Fitting a nanobody to a helical patch on a bacterial monooxygenase

A methionine surrounded by charged side chains marks this site on a monooxygenase from Acetobacteraceae, and the binder set against it is a 113-residue nanobody. Every structure and binding effect here is computed, and nothing has been measured.

Target sequence: MADGPVVIFVDFANHDFSAERTEALKPMAEEIGRAPGFLWKIWTEDRQAGRAGGVYLFSSRALAETYVEAHRLRLAKRGVHEMVAEYRSINATLSAINHAPVGQLPSGQ

Starting nanobody: QVQLVESGGGLVQPGRSLRLSCAASGYDIDLGSTAWYRQAPGKQRELVASIDIFDTTDYADSVKGRFTISRDNGKNTVYLQMNSLKPEDTAVYYCNVIYSDYWGQGTQVTVSS

Predicted structure:
Amino acid sequence: MADGPVVIFVDFANHDFSAERTEALKPMAEEIGRAPGFLWKIWTEDRQAGRAGGVYLFSSRALAETYVEAHRLRLAKRGVHEMVAEYRSINATLSAINHAPVGQLPSGQ
Amino acid sequence: QVQLVESGGGLVQPGRSLRLSCAASGYDIDLGSTAWYRQAPGKQRELVASIDIFDTTDYADSVKGRFTISRDNGKNTVYLQMNSLKPEDTAVYYCNVIYSDYWGQGTQVTVSS
């Protein structure tokens, strides 16, 4: 049922990359950090392609799915219907060698 | 520049209704959670109602069932519908974007006979 930490890749259309937009998003960034299961997020942009999104770490797949679906619905209300979301499990052994910030993973991997 | 402007306050008799508005400019209210706080003279500011980015609402026990928070993204405005007003609801009401320094200047609500 519940798995260990999961990485999420989220991507959607975005046309505003201004510093003013970044400032306006700071309250959302604070609120996202309090979502159940949230561990961290790297906010990502591709100005040339008109895309924004993030790479997230969540403590479990179930909590990640709950979060992603809530955001998909919110973006759909705003006319953004093509949010890409992908989930990946973590190779704990290899990630530890490179000191990835993925927290403590189950041993024996 | 972010501005939050509250309106709709006034003097009303107990049992009546008021609708407060918090109009935002320079900020899209869909980007964060918005709360209504109130502060009576000599008291600390207290949370009254909130609405998050997923439209989930929460209320202080003292207003639950009487007050309703809502959001109109098209008008960039958050509302507080206040029904069955009591003298205890007398306060200055402020709107705030949660986890920010964005506050309105407040609107006075006075409930007295």

Numbering is sequential along each chain, with no antibody scheme applied. The target's methionine, Met28, shares a helical stretch with Ala24, Leu25, Pro27, Glu31 and Arg34, while another helix supplies Tyr67, Ala70, His71, Arg74, Lys77 and Arg78. Each candidate makes three script-chosen replacements in the parent sequence, meaning the best nanobody so far. Replaced residues always belong to the nanobody.

The first candidate carries Y27N, D30Y and Y99L. Tyr27 grazes target Ala24 and Pro27, Asp30 forms salt bridges with target Arg74 and Arg78, and Tyr99 lies against target Glu30, Glu31 and Arg34, hydrogen bonding to the arginine. It ranks far lower, with no reliable binding pose. Losing polar contacts on both helices at once is a plausible cause.

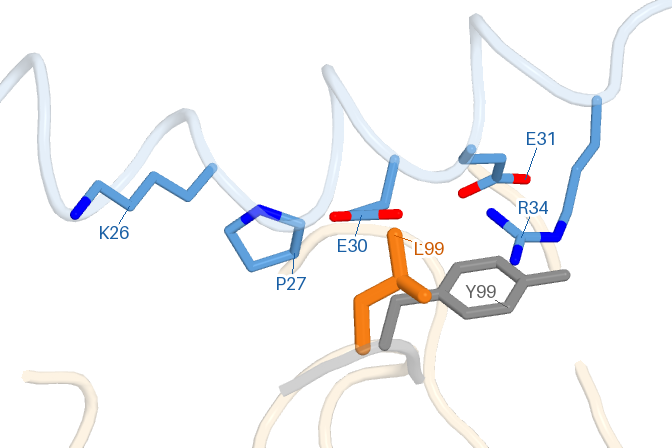
Y99L overlaid on the parent pose near target Glu30, Glu31 and Arg34, with the old side chain gray, the new one orange and target residues blue. In every panel, a dashed line is a polar contact in that particular model; only those that persist from model to model count as bonds in the text.

Next, D30Y comes with I98V and Y102L. Besides the Asp30 salt bridges, only light contacts are involved: Ile98 with target Pro27, and Tyr102 with target Glu23 and Pro27. The modelled interaction gets much weaker, and the nanobody cannot be placed with confidence. Suspicion falls on the recurring D30Y, since a neutral ring cannot offset the arginines' charge.

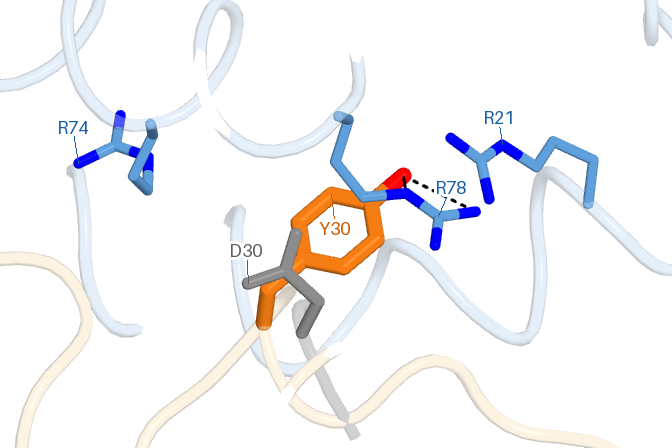
D30Y beside target Arg21, Arg74 and Arg78.

The third candidate combines L31I, S33K and F54L. Leu31 rests on target Arg21, Ala24, Leu25 and Met28, Ser33 hydrogen bonds to target Glu31, and Phe54 covers target Ala70 and His71. This is expected to be a much weaker binder. No dependable pose emerges, perhaps because reshaping one hydrophobic contact and shrinking another spoils the fit.

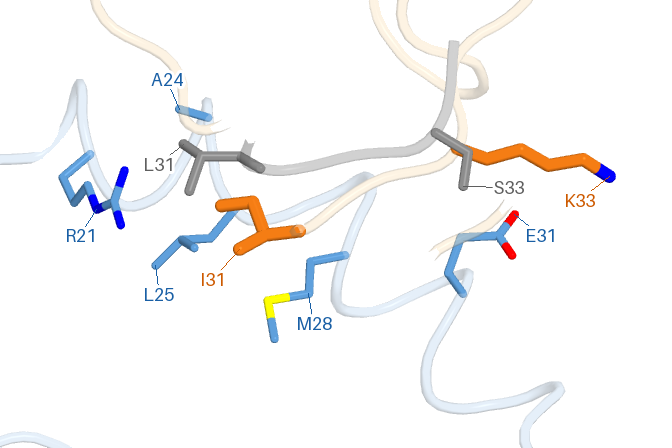
L31I and S33K with target Ala24, Leu25, Met28 and Glu31.

Y27L, S33K and D52R alter the peripheral Tyr27 and two neighbors of target Glu31: Ser33, which hydrogen bonds to it, and Asp52, which holds a like charge nearby. The candidate ranks far lower and has no clear pose. Positive charges look attractive beside a glutamate, but two long side chains may crowd each other or be repelled by target Arg34.

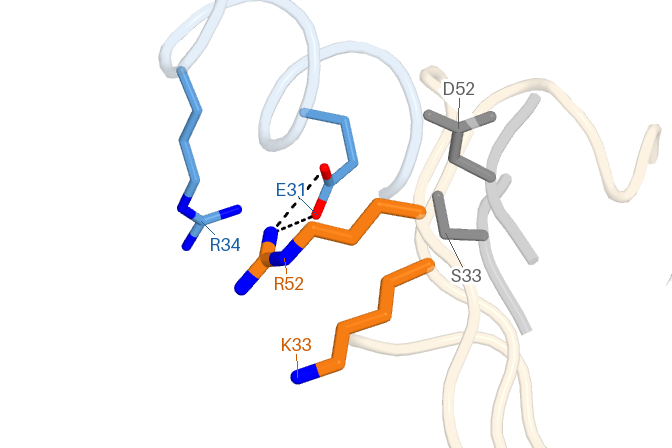
D52R and S33K near target Glu31 and Arg34.

Y27I, S33H and I98N again change Tyr27 and the hydrogen-bonding Ser33, along with Ile98, which brushes target Pro27. The modelled interaction gets stronger, and this becomes the parent sequence. Asn98 now sits against Pro27, while His33 only skims target Glu31 and Ile27 makes no lasting contact. Elsewhere, nanobody Ile53 trades packing on target Arg74 for a backbone hydrogen bond, and Tyr99 gains a hydrogen bond to target Glu31. Some packing on target Arg21 and Arg78 is lost. The gain may come from a small resettling of the loops, with no single replacement clearly responsible.

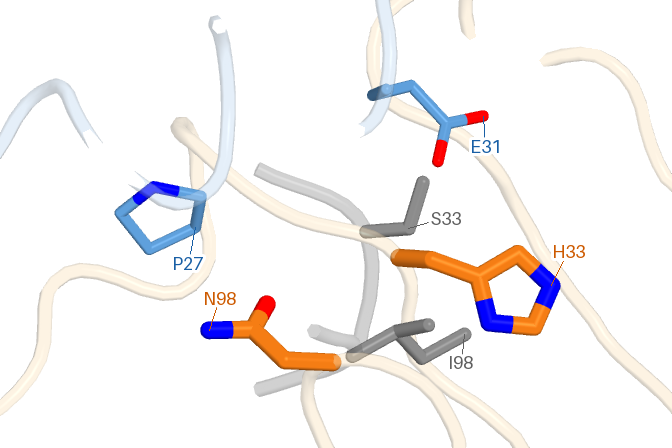
S33H and I98N with target Pro27 and Glu31.

From there, D52N neutralizes the aspartate near target Glu31, T57L changes a residue with no steady contact, and N98I restores isoleucine beside target Pro27. The result ranks far lower, without a trustworthy pose. Any relief of repulsion appears to be outweighed, possibly by the loss of Asn98 or a change in CDR2 shape.

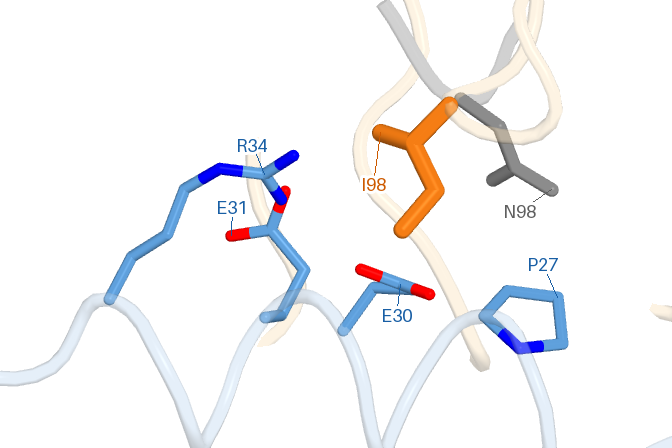
N98I near target Pro27, Glu30, Glu31 and Arg34.

L31Y, F54Y and D55F come next. In this parent, Leu31 contacts target Ala24, Leu25 and Met28, Phe54 lies against target Tyr67, Ala70, His71 and Arg74, and Asp55 pairs with target Lys77. A much weaker binder is expected, and its placement is uncertain. The lost salt bridge or an awkwardly placed hydroxyl could be responsible, but this candidate cannot separate them.

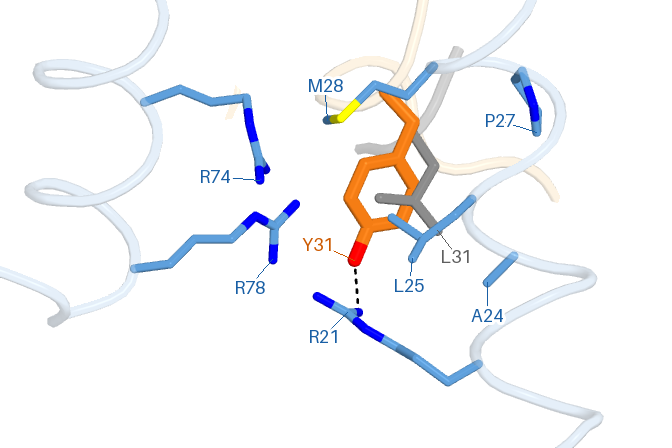
L31Y among target Arg21, Ala24, Leu25 and Met28.

G32F, F54D and Y99D replace a glycine at the edge of target Pro27, the ring beside target Tyr67 and His71, and the tyrosine on target Glu31 and Arg34. The candidate ranks lower and docks differently. Phe32 meets target Met28, Glu31 and Arg74, Asp54 moves to target Leu73, and Asp99 to target Pro36. Removing both aromatic contacts probably releases the original pose, with the new phenylalanine offering a substitute foothold.

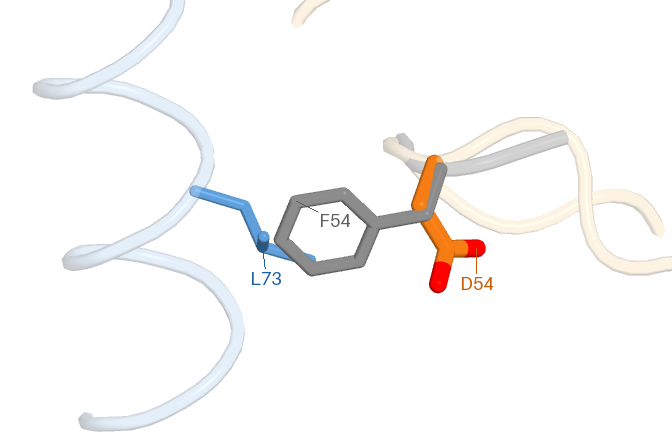
F54D beside target Leu73, with the parent overlaid on the new pose.

With D28L, L31M and N98D, the affected contacts are a faint one from Asp28 to target Arg21, Leu31 on the patch around target Met28, and Asn98 on target Pro27. The modelled interaction becomes much weaker, leaving no convincing pose. A flexible methionine may fit the patch poorly, and a charge against proline could be costly to desolvate.

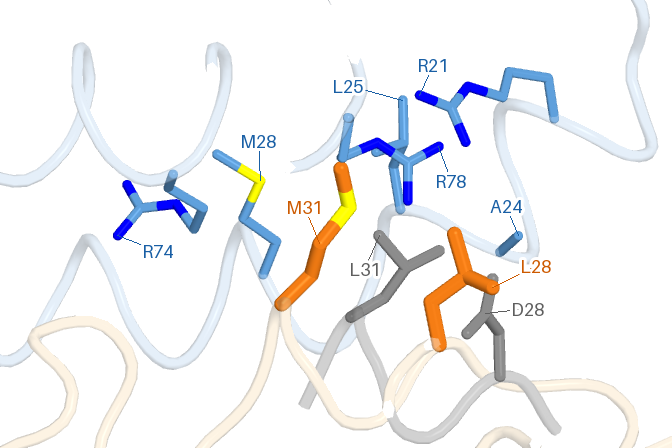
L31M and D28L with target Arg21, Leu25, Met28 and Arg78.

D52Q, D55Y and Y99F replace the acid near target Glu31, the partner of target Lys77, and the tyrosine that hydrogen bonds to Glu31. This candidate ranks far lower and cannot be docked reliably. Tyrosine cannot keep the salt bridge and phenylalanine has no hydroxyl, so lost polar contacts are a reasonable explanation.

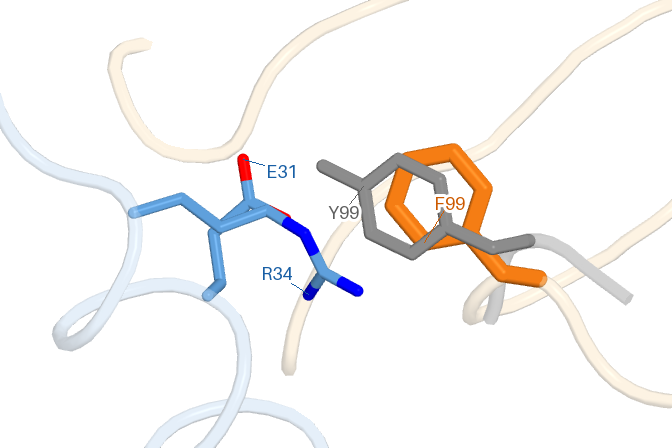
Y99F overlaid on the parent pose beside target Glu31 and Arg34.

Another candidate brings D30W, L31W and D101K. Asp30 bridges target Arg74 and Arg78, Leu31 sits by target Met28, and Asp101 lies near the like-charged target Glu30. It is expected to be a far weaker binder, with no settled pose. Reversing the charge at 101 apparently cannot make up for the missing salt bridges, and adjacent tryptophans may be hard to accommodate.

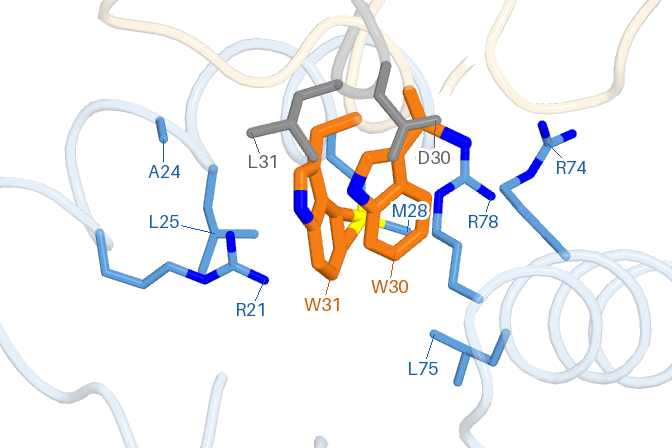
L31W and D30W with target Leu25, Met28, Arg74 and Arg78.

H33F, D52N and D55Q change His33 and Asp52, both close to target Glu31, and Asp55, which pairs with target Lys77. The ranking drops sharply and the pose is unresolved. Amides preserve polarity but not charge, which suggests that CDR2 benefits from being acidic near the basic helix.

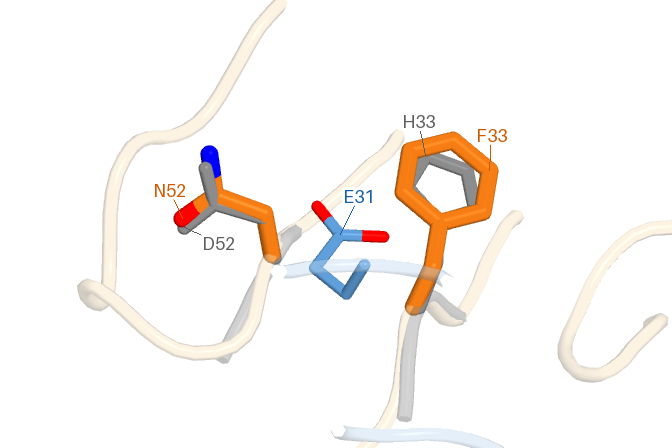
D52N and H33F overlaid on the parent pose near target Glu31.

G32R, D55N and D101T involve the glycine skimming target Pro27, the salt bridge to target Lys77, and the acid near target Glu30. Here the modelled interaction gets far weaker, with no credible placement. Loss of the Asp55 charge is again a suspect, though replacing glycine could also distort CDR1.

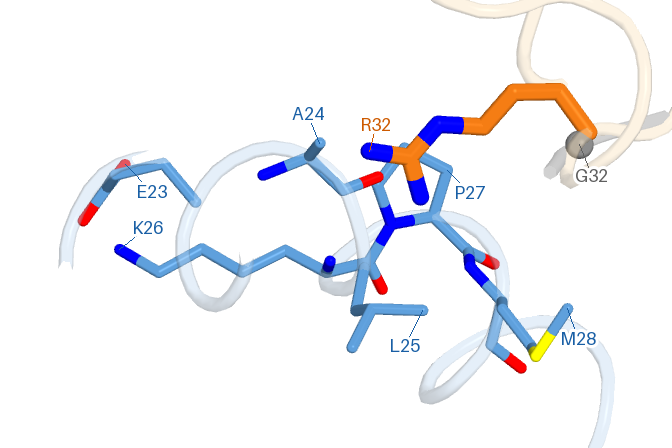
G32R overlaid on the parent pose along target Glu23 to Met28.

H33T, T56K and N98I replace the histidine grazing target Glu31, a threonine with no persistent contact, and the asparagine on target Pro27. The candidate ranks far lower and lacks a reliable pose. These modest contacts explain little, although this second setback involving N98I hints that asparagine helps the loop sit well.

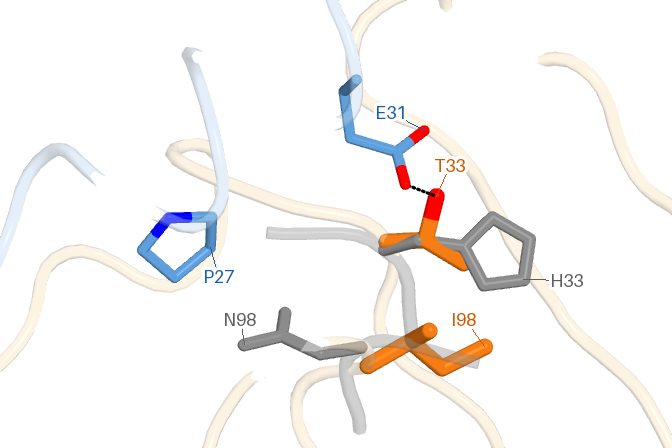
N98I and H33T beside target Pro27 and Glu31.

L31Y, F54W and Y99R change one residue in each CDR: Leu31 on target Ala24, Leu25 and Met28, Phe54 against the helix carrying target His71, and Tyr99 on target Glu31 and Arg34. This is expected to be a much stronger binder, and it becomes the parent sequence. Tyr31 keeps the leucine's contacts, including a backbone hydrogen bond with Met28, and adds a hydrogen bond to target Arg21. Trp54 keeps the phenylalanine's contacts and reaches target Ile32, spanning both helices. Arg99 forms a salt bridge with Glu31 and still lies against Arg34 despite their like charges, while nanobody Asp52 no longer crowds Glu31 with its charge.

Each replacement plausibly helps by extending an existing contact, though none is tested alone. L31Y also appears in the much lower-ranked candidate with F54Y and D55F, so a poor combination does not condemn all its members.

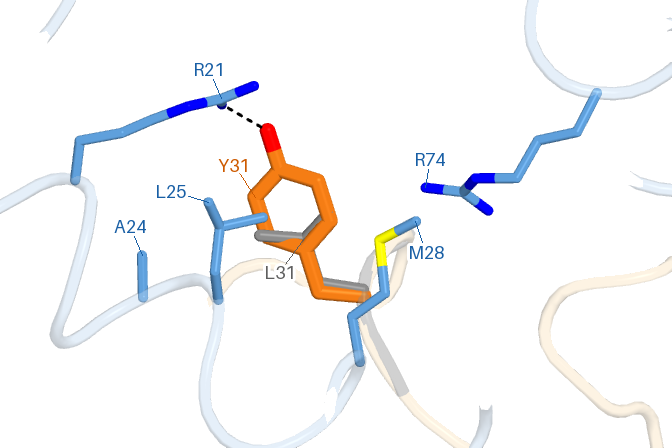
L31Y with target Arg21, Ala24, Leu25, Met28 and Arg74.

D30S, D55G and R99F replace the residues that form salt bridges with target Arg74 and Arg78, Lys77, and Glu31, respectively. The modelled interaction gets much weaker, and no firm pose remains. Since nanobody Tyr31 and Trp54 are still present, their packing seems insufficient without the surrounding charge pairs.

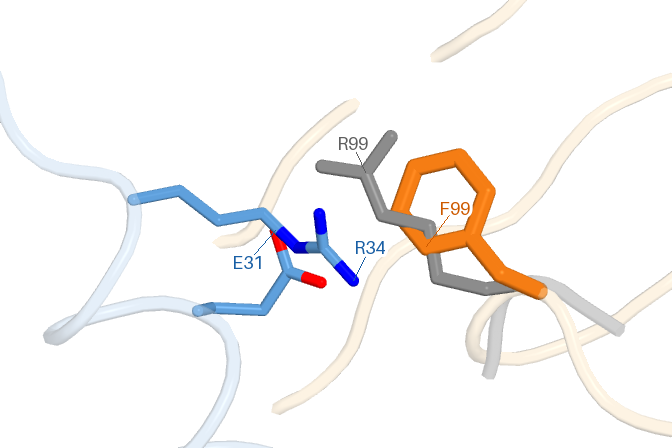
R99F overlaid on the parent pose near target Glu31 and Arg34.

D30E, D52N and I53N lengthen the acid facing target Arg74 and Arg78, neutralize the aspartate grazing target Glu31, and replace an isoleucine that rests on Glu31 and makes a backbone hydrogen bond to Arg74. The candidate ranks far lower. Glu30 keeps the salt bridges and leans on Arg78, and Asn53 still contacts Glu31, but the backbone hydrogen bonds from both positions to Arg74 disappear. Nanobody Trp54 also exchanges target His71 for Glu31. Matching charges is probably not enough when the loops lose their precise seating.

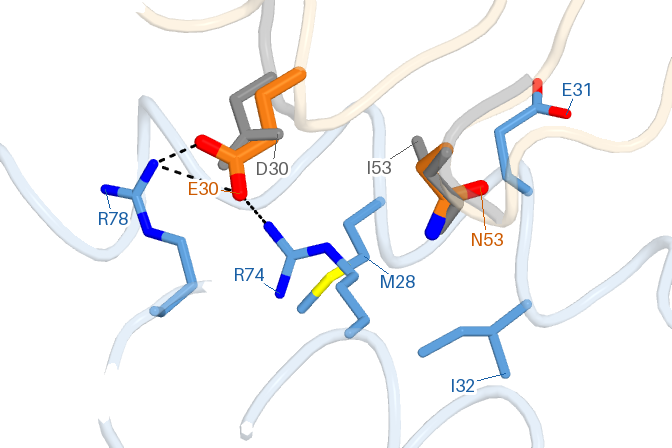
I53N and D30E with target Met28, Glu31, Ile32, Arg74 and Arg78.

The best design overall carries Y27I, S33H and I98N together with L31Y, F54W and Y99R. It ranks far higher than the start, and its interface is predicted with confidence.

Final nanobody: QVQLVESGGGLVQPGRSLRLSCAASGIDIDYGHTAWYRQAPGKQRELVASIDIWDTTDYADSVKGRFTISRDNGKNTVYLQMNSLKPEDTAVYYCNVNRSDYWGQGTQVTVSS

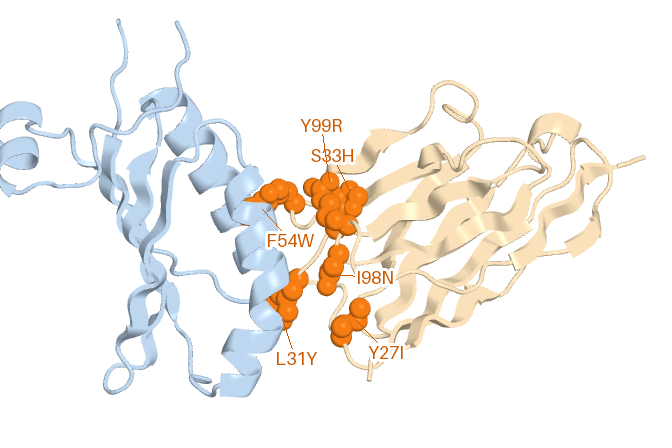
The final complex, with the target pale blue, the nanobody pale orange and side chains that differ from the start as orange spheres.

For this target, the predictions favor aromatic packing surrounded by matched charges. On the nanobody, that means tyrosine at 31 to cover the target's Met28 patch and reach Arg21, and tryptophan at 54 to span the helices. They favor aspartate at 30 facing target Arg74 and Arg78, aspartate at 55 facing target Lys77, and arginine at 99 facing target Glu31. Ile53, with its backbone hydrogen bond to target Arg74, and Asn98 on target Pro27 provide support.

The predictions disfavor combinations that remove the acids at 30, 52 or 55, put lysine at 33, or place a purely hydrophobic or acidic residue at 99. Because replacements always come in groups, these preferences are inferences. The safest reading is to keep the salt bridges and the backbone hydrogen bonds to target Arg74, and to enlarge side chains where they can retain their existing contacts while reaching new ones.